Interviewer: The target is CheD, a probable chemoreceptor glutamine deamidase from Bacillota, and the binder is a nanobody.

The target sequence is: MDVLQVKIADLQAARNSGLLITVGLGSCLGVSLYDAQNKVAGLAHILLADSKPFKENGRFGNPAKFVDTAIPLLMKKMTALGGIPEKFVAKIAGGSQIFYSANNLSNIGEKNIKAARKILDFYQVPIVGEDVGGNYGRTMRLFVNSGRVLISTAGKGEREI

The starting nanobody is: QVQLQESGGGLVEAGGSLRLSCLGSGLDFFTADVGWFRQAPGKEREFVASILSLIGKTNYADSVKGRFTISRDNAKNTVYLQMSSLKPEDTAVYYCAGRLPLTGTVWGQGTQVTVSS

A model of the two together, with the target as the first chain:
Amino acid sequence: MDVLQVKIADLQAARNSGLLITVGLGSCLGVSLYDAQNKVAGLAHILLADSKPFKENGRFGNPAKFVDTAIPLLMKKMTALGGIPEKFVAKIAGGSQIFYSANNLSNIGEKNIKAARKILDFYQVPIVGEDVGGNYGRTMRLFVNSGRVLISTAGKGEREI
Amino acid sequence: QVQLQESGGGLVEAGGSLRLSCLGSGLDFFTADVGWFRQAPGKEREFVASILSLIGKTNYADSVKGRFTISRDNAKNTVYLQMSSLKPEDTAVYYCAGRLPLTGTVWGQGTQVTVSS
């Protein structure tokens, strides 16, 4: 089974078979998209919620870095592989708080989760599984042939979402 | 900044045709829902046609079905409204609107369409 590593600020799509994996989801958000009929899968490892301030200051760079630009880009890649956007479903994981502070008013993880819900709603992609928030890191595995997503956290084993 | 610029309006006789254009800047029309709306003097703004992000599914008001066609050219970042079999009732200011995920709705300035008898 081919294993495709999705690195930080990166995204990949695949069809029929394989394993998409991303590690190190702290305040970053893992977003999986899946078309069960065509067996097209996509996984993104996203850092920040909103590209707009970075476009305005000339520091935009990589569209995979931001929720609002990464999700449509991933959808475009999946469509190029034969995916049909109306059939996509999403699962999200990560978005934990940095340094375990309940008093952190600028919570990057929470902003990423909120943006993902808004962006996925805009594109009419239902979220059908999630494992978000908390104060620990996650690894996200997406099986291309089934759309199953396993989440693992050190010392807690695996769970399916 | 996100801006929409309409063009192609004017005076046309009943039964005639016009093509409206909406040029987007600061956004990618592939990723936005784009619509045409119109407002006649003394009336509320009404929906005319829309083209959705990505696959480009289209939708039309009943009053324009079969006469108007919305389309998108992603390379030019432009949405068109092809209007045919125009009637005096189609006289209005036509507005382009783009719905964006995090910004909401952005409106153009409008272009006047006048259909004479």

What is the site like?

Designer: It is a mostly helical surface with adjoining loops, mixing charged and hydrophobic side chains. Everything said here about structures and binding comes from computational prediction, not measurement. Residues are numbered sequentially along each chain, not by an antibody scheme. Each variant is compared with the parent sequence, meaning the best design so far.

Interviewer: What is the expected affinity change for P101V, in the nanobody's CDR3?

Designer: A decrease. Neither the parent sequence nor the variant can be placed reliably on the target, so contacts offer no explanation. Proline restricts the backbone, and valine may leave the loop less well organized.

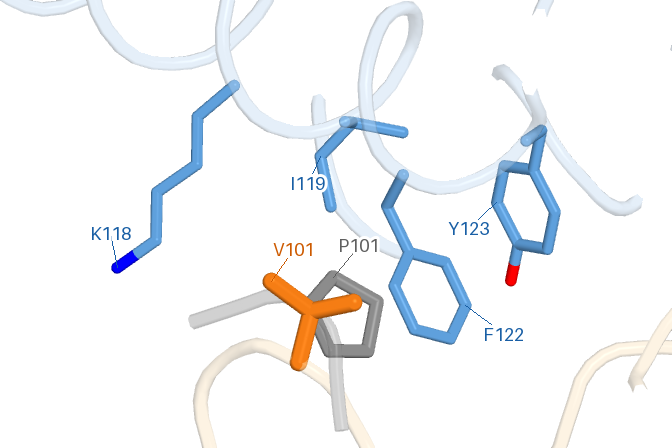
Close-up of P101V, with the old side chain gray, the new one orange, and target residues K118, I119, F122 and Y123 blue. Throughout, dashed lines are the polar contacts of just the one model drawn; the text follows the consensus of the predictions, so the two can differ.

Interviewer: What happens to binding when CDR1 carries F30Y?

Designer: Predicted binding stays about level, so F30 remains. Tyrosine keeps the aromatic ring and adds a hydroxyl. It rests against target K76, whereas the parent's placement is uncertain, but that brings no clear advantage.

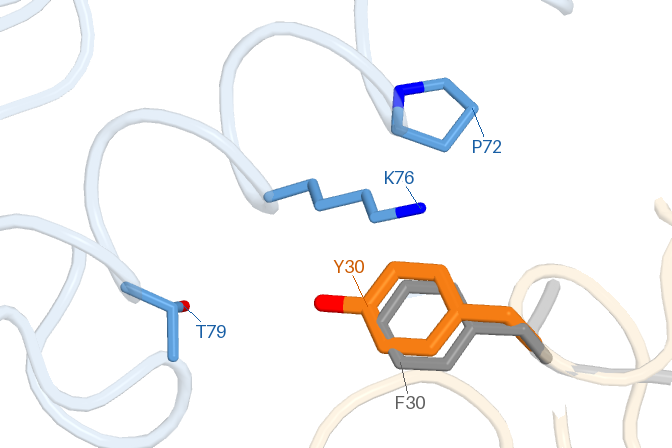
F30Y with target residues P72, K76 and T79.

Interviewer: Would L102W, in CDR3, make the nanobody bind any differently?

Designer: Yes, more weakly, by prediction. Tryptophan may be too bulky to replace leucine here, although neither version has a dependable pose to show it.

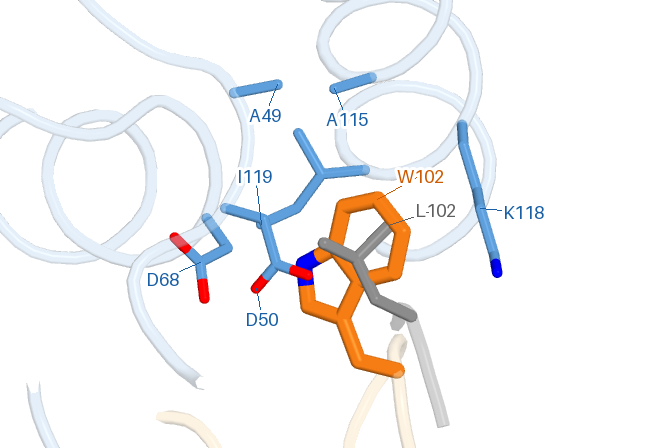
L102W with target residues including D50, D68, K118 and I119.

Interviewer: Is the P101F variant a stronger binder than the parent sequence?

Designer: No, it is predicted to be weaker, and the binding geometry stays unresolved. Since valine and phenylalanine both fall short, hydrophobicity alone seems unable to replace proline's compact ring.

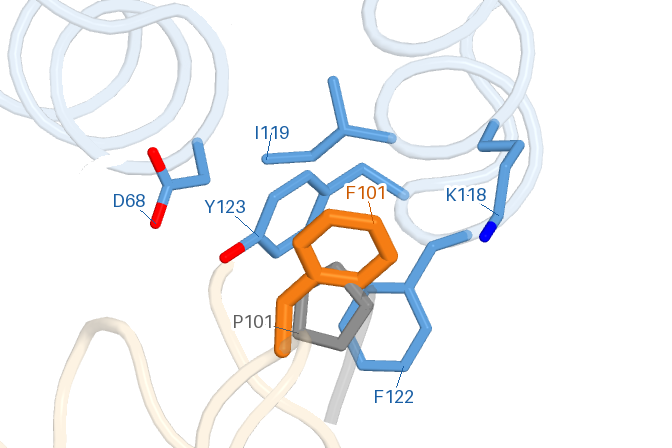
P101F with target residues D68, K118, I119, F122 and Y123.

Interviewer: How does L102K compare with the parent sequence?

Designer: It is expected to underperform. There are no trustworthy contacts to compare, but lysine replaces a branched hydrocarbon with a flexible, charged chain that could be costly to bury.

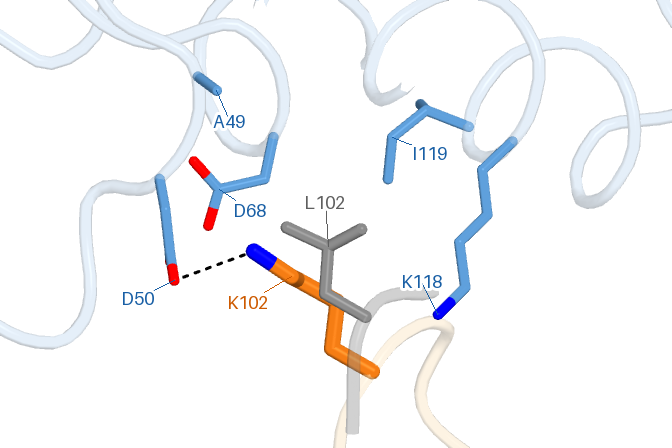
L102K with target residues A49, D50, D68, K118 and I119.

Interviewer: Does F30G improve binding?

Designer: No, it makes predicted binding worse. Neither version docks convincingly, so the cause is uncertain. Glycine removes the side chain and may also loosen CDR1.

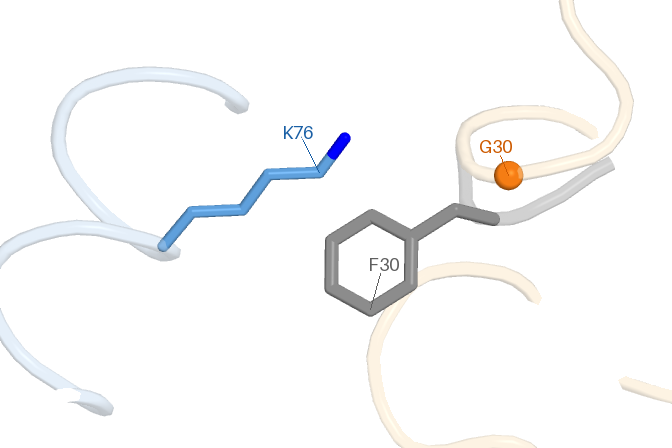
F30G with target residue K76.

Interviewer: What affinity change is expected from L100S, in CDR3?

Designer: A decrease, so the starting design is still the parent sequence. A small, polar serine might remove hydrophobic support for the loop, but the models settle on no pose before or after.

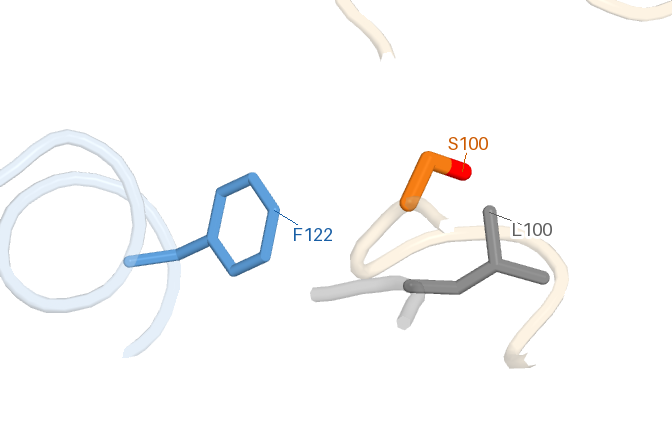
L100S with target residue F122.

Interviewer: What happens to binding with D33N, in CDR1?

Designer: It is predicted to improve, and this variant becomes the parent sequence. Where the aspartate version has no reliable placement, binder N33 lies against target F122. Asparagine is similar in size but neutral, which suggests that a negative charge is unwelcome beside this aromatic ring.

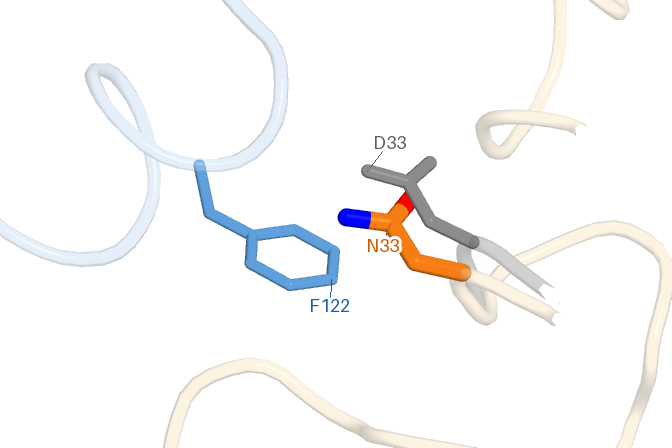
D33N with target residue F122.

Interviewer: Would F29L, also in CDR1, change how the nanobody binds?

Designer: Yes, it is expected to bind more strongly, and L29 is carried forward with N33. Neither phenylalanine nor leucine touches the target consistently, so contacts do not explain the gain. The smaller side chain may help the loop settle.

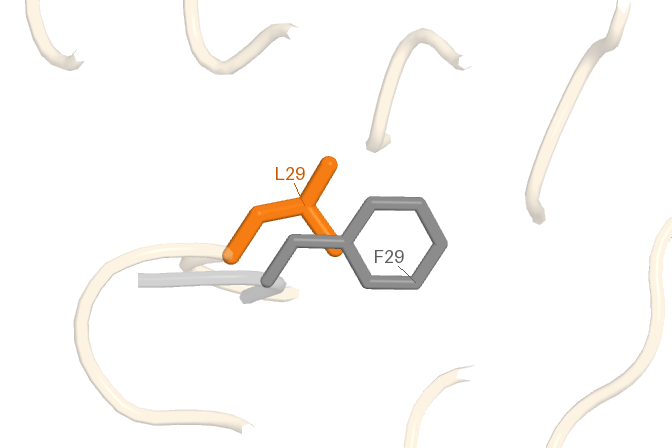
F29L, with no target residue close enough to be drawn.

Interviewer: Is the N33L variant a stronger binder than this parent sequence?

Designer: Yes, far stronger in the predictions, so the parent sequence now carries L29 and L33. Leucine meets target F122 as asparagine does, but its nonpolar surface probably suits the ring better than an amide.

CDR2 contacts shift too. Binder L52 gains contact with target F122 and Y123, while binder S53 leaves Y123, and binder I55 trades target E86 for P85. The benefit may therefore come from a more continuous hydrophobic patch across both loops.

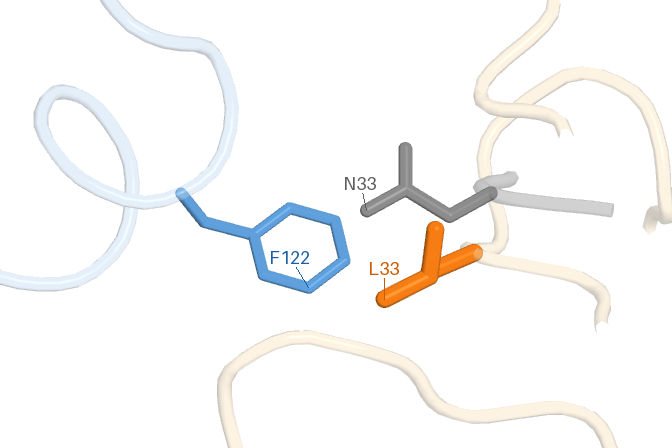
N33L with target residue F122.

Interviewer: How does F30D fare against the parent sequence?

Designer: It is predicted to match it roughly, and F30 stays. Phenylalanine leans on target K76, whereas aspartate forms a salt bridge with it. Lysine offers both a hydrocarbon stem and a charged tip, so one interaction may compensate for the other.

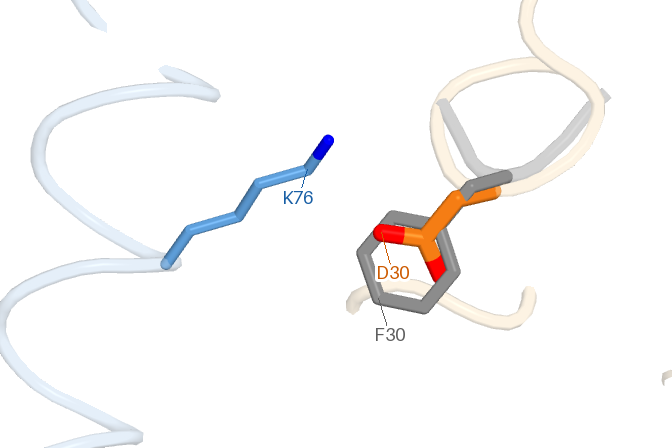
F30D with target residue K76.

Interviewer: Does I55F, in CDR2, improve binding?

Designer: No, it makes predicted binding far worse. Isoleucine fits against target P85, Y123 and Q124. Phenylalanine keeps P85 and Y123, loses Q124, and reaches M75 and E86. Meanwhile, binder L33 loses target F122, and binder L52 loses both F122 and Y123. The larger ring seems to win its new contacts by displacing more valuable packing.

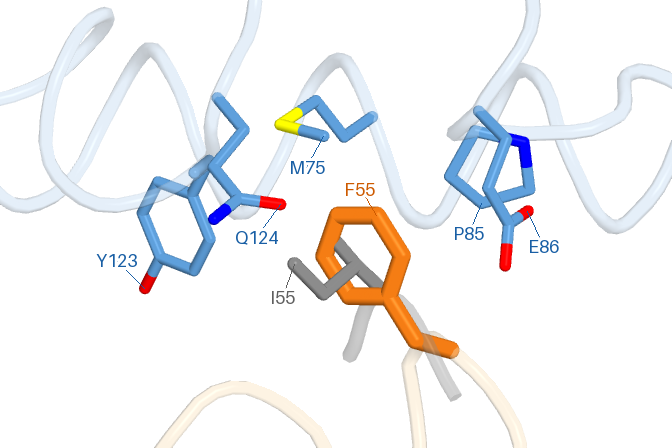
I55F with target residues M75, P85, E86, Y123 and Q124.

Interviewer: What is the expected affinity change for L33P?

Designer: A large decrease. Proline still touches target F122, and binder T103 picks up target K52, but binder L52 separates from F122 and binder I55 from target Y123. Proline's constrained backbone and missing amide hydrogen may distort this region enough to disturb CDR2.

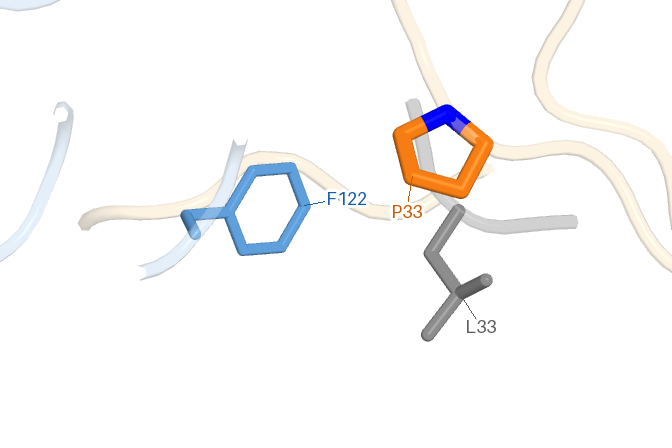
L33P with target residue F122.

Interviewer: What happens to binding when the nanobody carries F30L?

Designer: Modelled binding holds about steady, and the substitution is not kept. Leucine sits against target K76 just as phenylalanine does, so an aromatic ring appears unnecessary here.

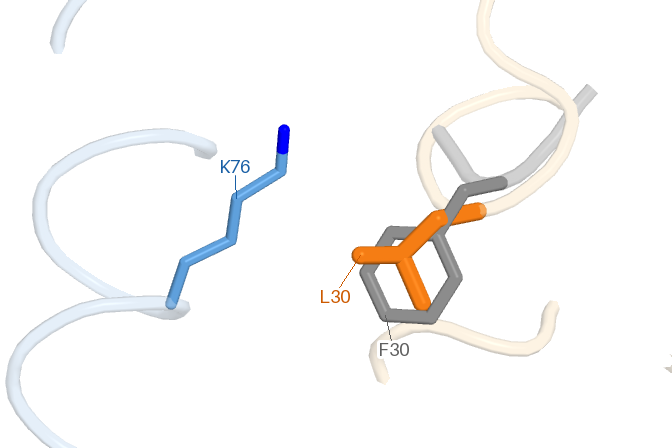
F30L with target residue K76.

Interviewer: Would G56I, in CDR2, make any difference to binding?

Designer: No, essentially none is predicted, so G56 stays. Glycine only grazes target E86, and isoleucine finds no lasting contact. The added bulk seems to lie outside the interface.

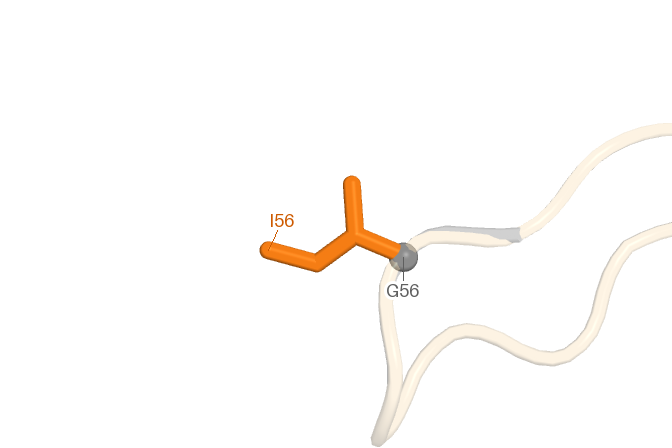
G56I, with no target residue near enough to be shown.

Interviewer: Is the I55K variant a stronger binder than the parent sequence?

Designer: No, it is predicted to be far weaker. Lysine keeps isoleucine's contacts with target P85 and Y123 and adds hydrogen bonds to the backbone of both. However, it gives up target Q124, and binder L52 comes away from target F122. The new bonds may not repay the cost of partly burying a charge. Both substitutions at position 55 separate L52 from F122, which suggests that isoleucine's shape helps the neighbouring side chains fit.

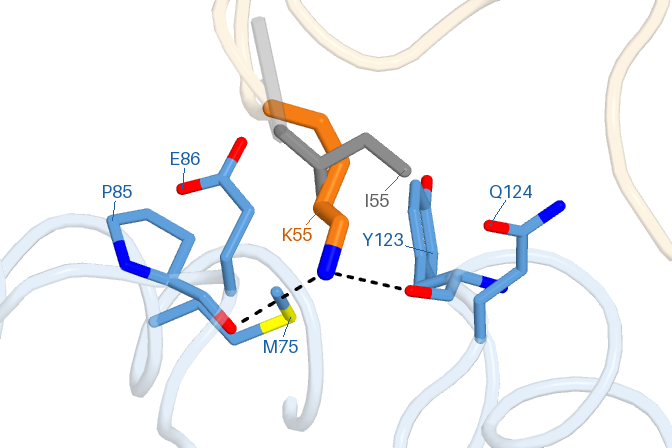
I55K with target residues M75, P85, E86, Y123 and Q124.

Interviewer: How does G104P, in CDR3, compare with the parent sequence?

Designer: It is modelled as about equivalent and is not carried forward. Neither residue engages the target steadily, and any stiffening by proline brings no evident benefit.

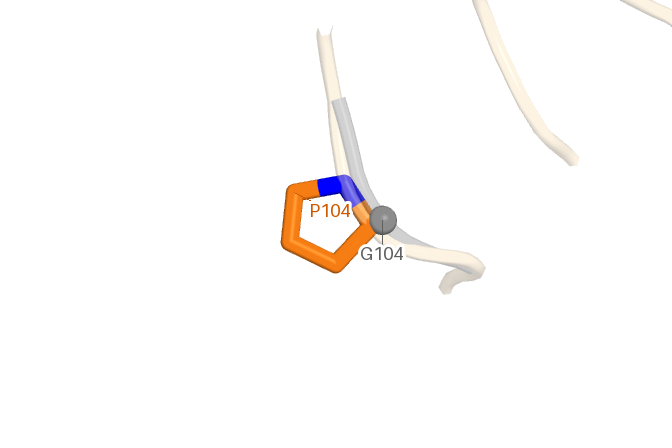
G104P, with no target residue close enough to be drawn.

Interviewer: Which design comes out best overall?

Designer: The one carrying F29L+D33L relative to the start, with position 33 reached by way of asparagine. It is predicted to bind far better than the starting nanobody, and its interface is modelled with confidence.

Its sequence is: QVQLQESGGGLVEAGGSLRLSCLGSGLDLFTALVGWFRQAPGKEREFVASILSLIGKTNYADSVKGRFTISRDNAKNTVYLQMSSLKPEDTAVYYCAGRLPLTGTVWGQGTQVTVSS

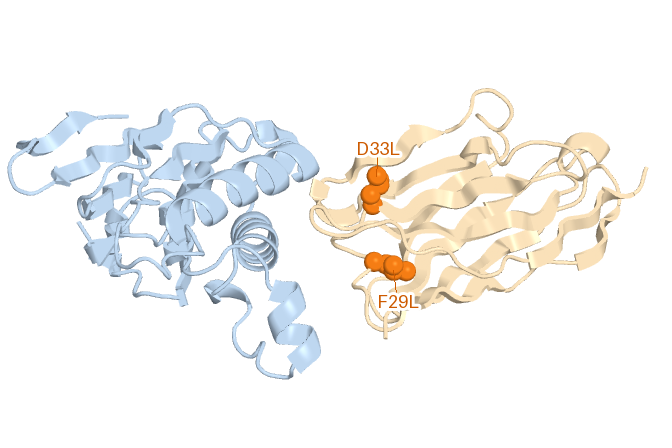
The whole final complex, with the target pale blue, the binder pale orange, and the side chains changed by F29L+D33L as orange spheres.

Interviewer: What does this target want from a binder?

Designer: The predictions favor a close-fitting hydrophobic patch around target F122 and Y123, built from all three loops. Binder L33 meets F122, and binder L52 spans both rings. Binder L54 lies against target P72, M75 and Y123, while binder I55 covers target P85, Y123 and Q124. Binder T31 touches target P72 and adds a backbone hydrogen bond to Y123. From CDR3, P101 rests on target I119, F122 and Y123, and binder L102 on target D50, D68, K118 and I119.

Medium-sized aliphatic side chains fare best at the sensitive binder positions: leucine at 33 and 102, and isoleucine at 55, together with proline at 101. Leucine is also favored at 29 and 100, though neither has a steady contact to explain it. Toward target K76, binder D28 forms a salt bridge, and position 30 is permissive, accepting phenylalanine, tyrosine, leucine or aspartate.

The predictions argue against aspartate or proline at 33, a bulky aromatic or lysine at 55 and 102, valine or phenylalanine at 101, glycine at 30 and serine at 100. Extra contacts, even hydrogen bonds, appear to be a poor trade when they come at the expense of the packing on target F122 and Y123.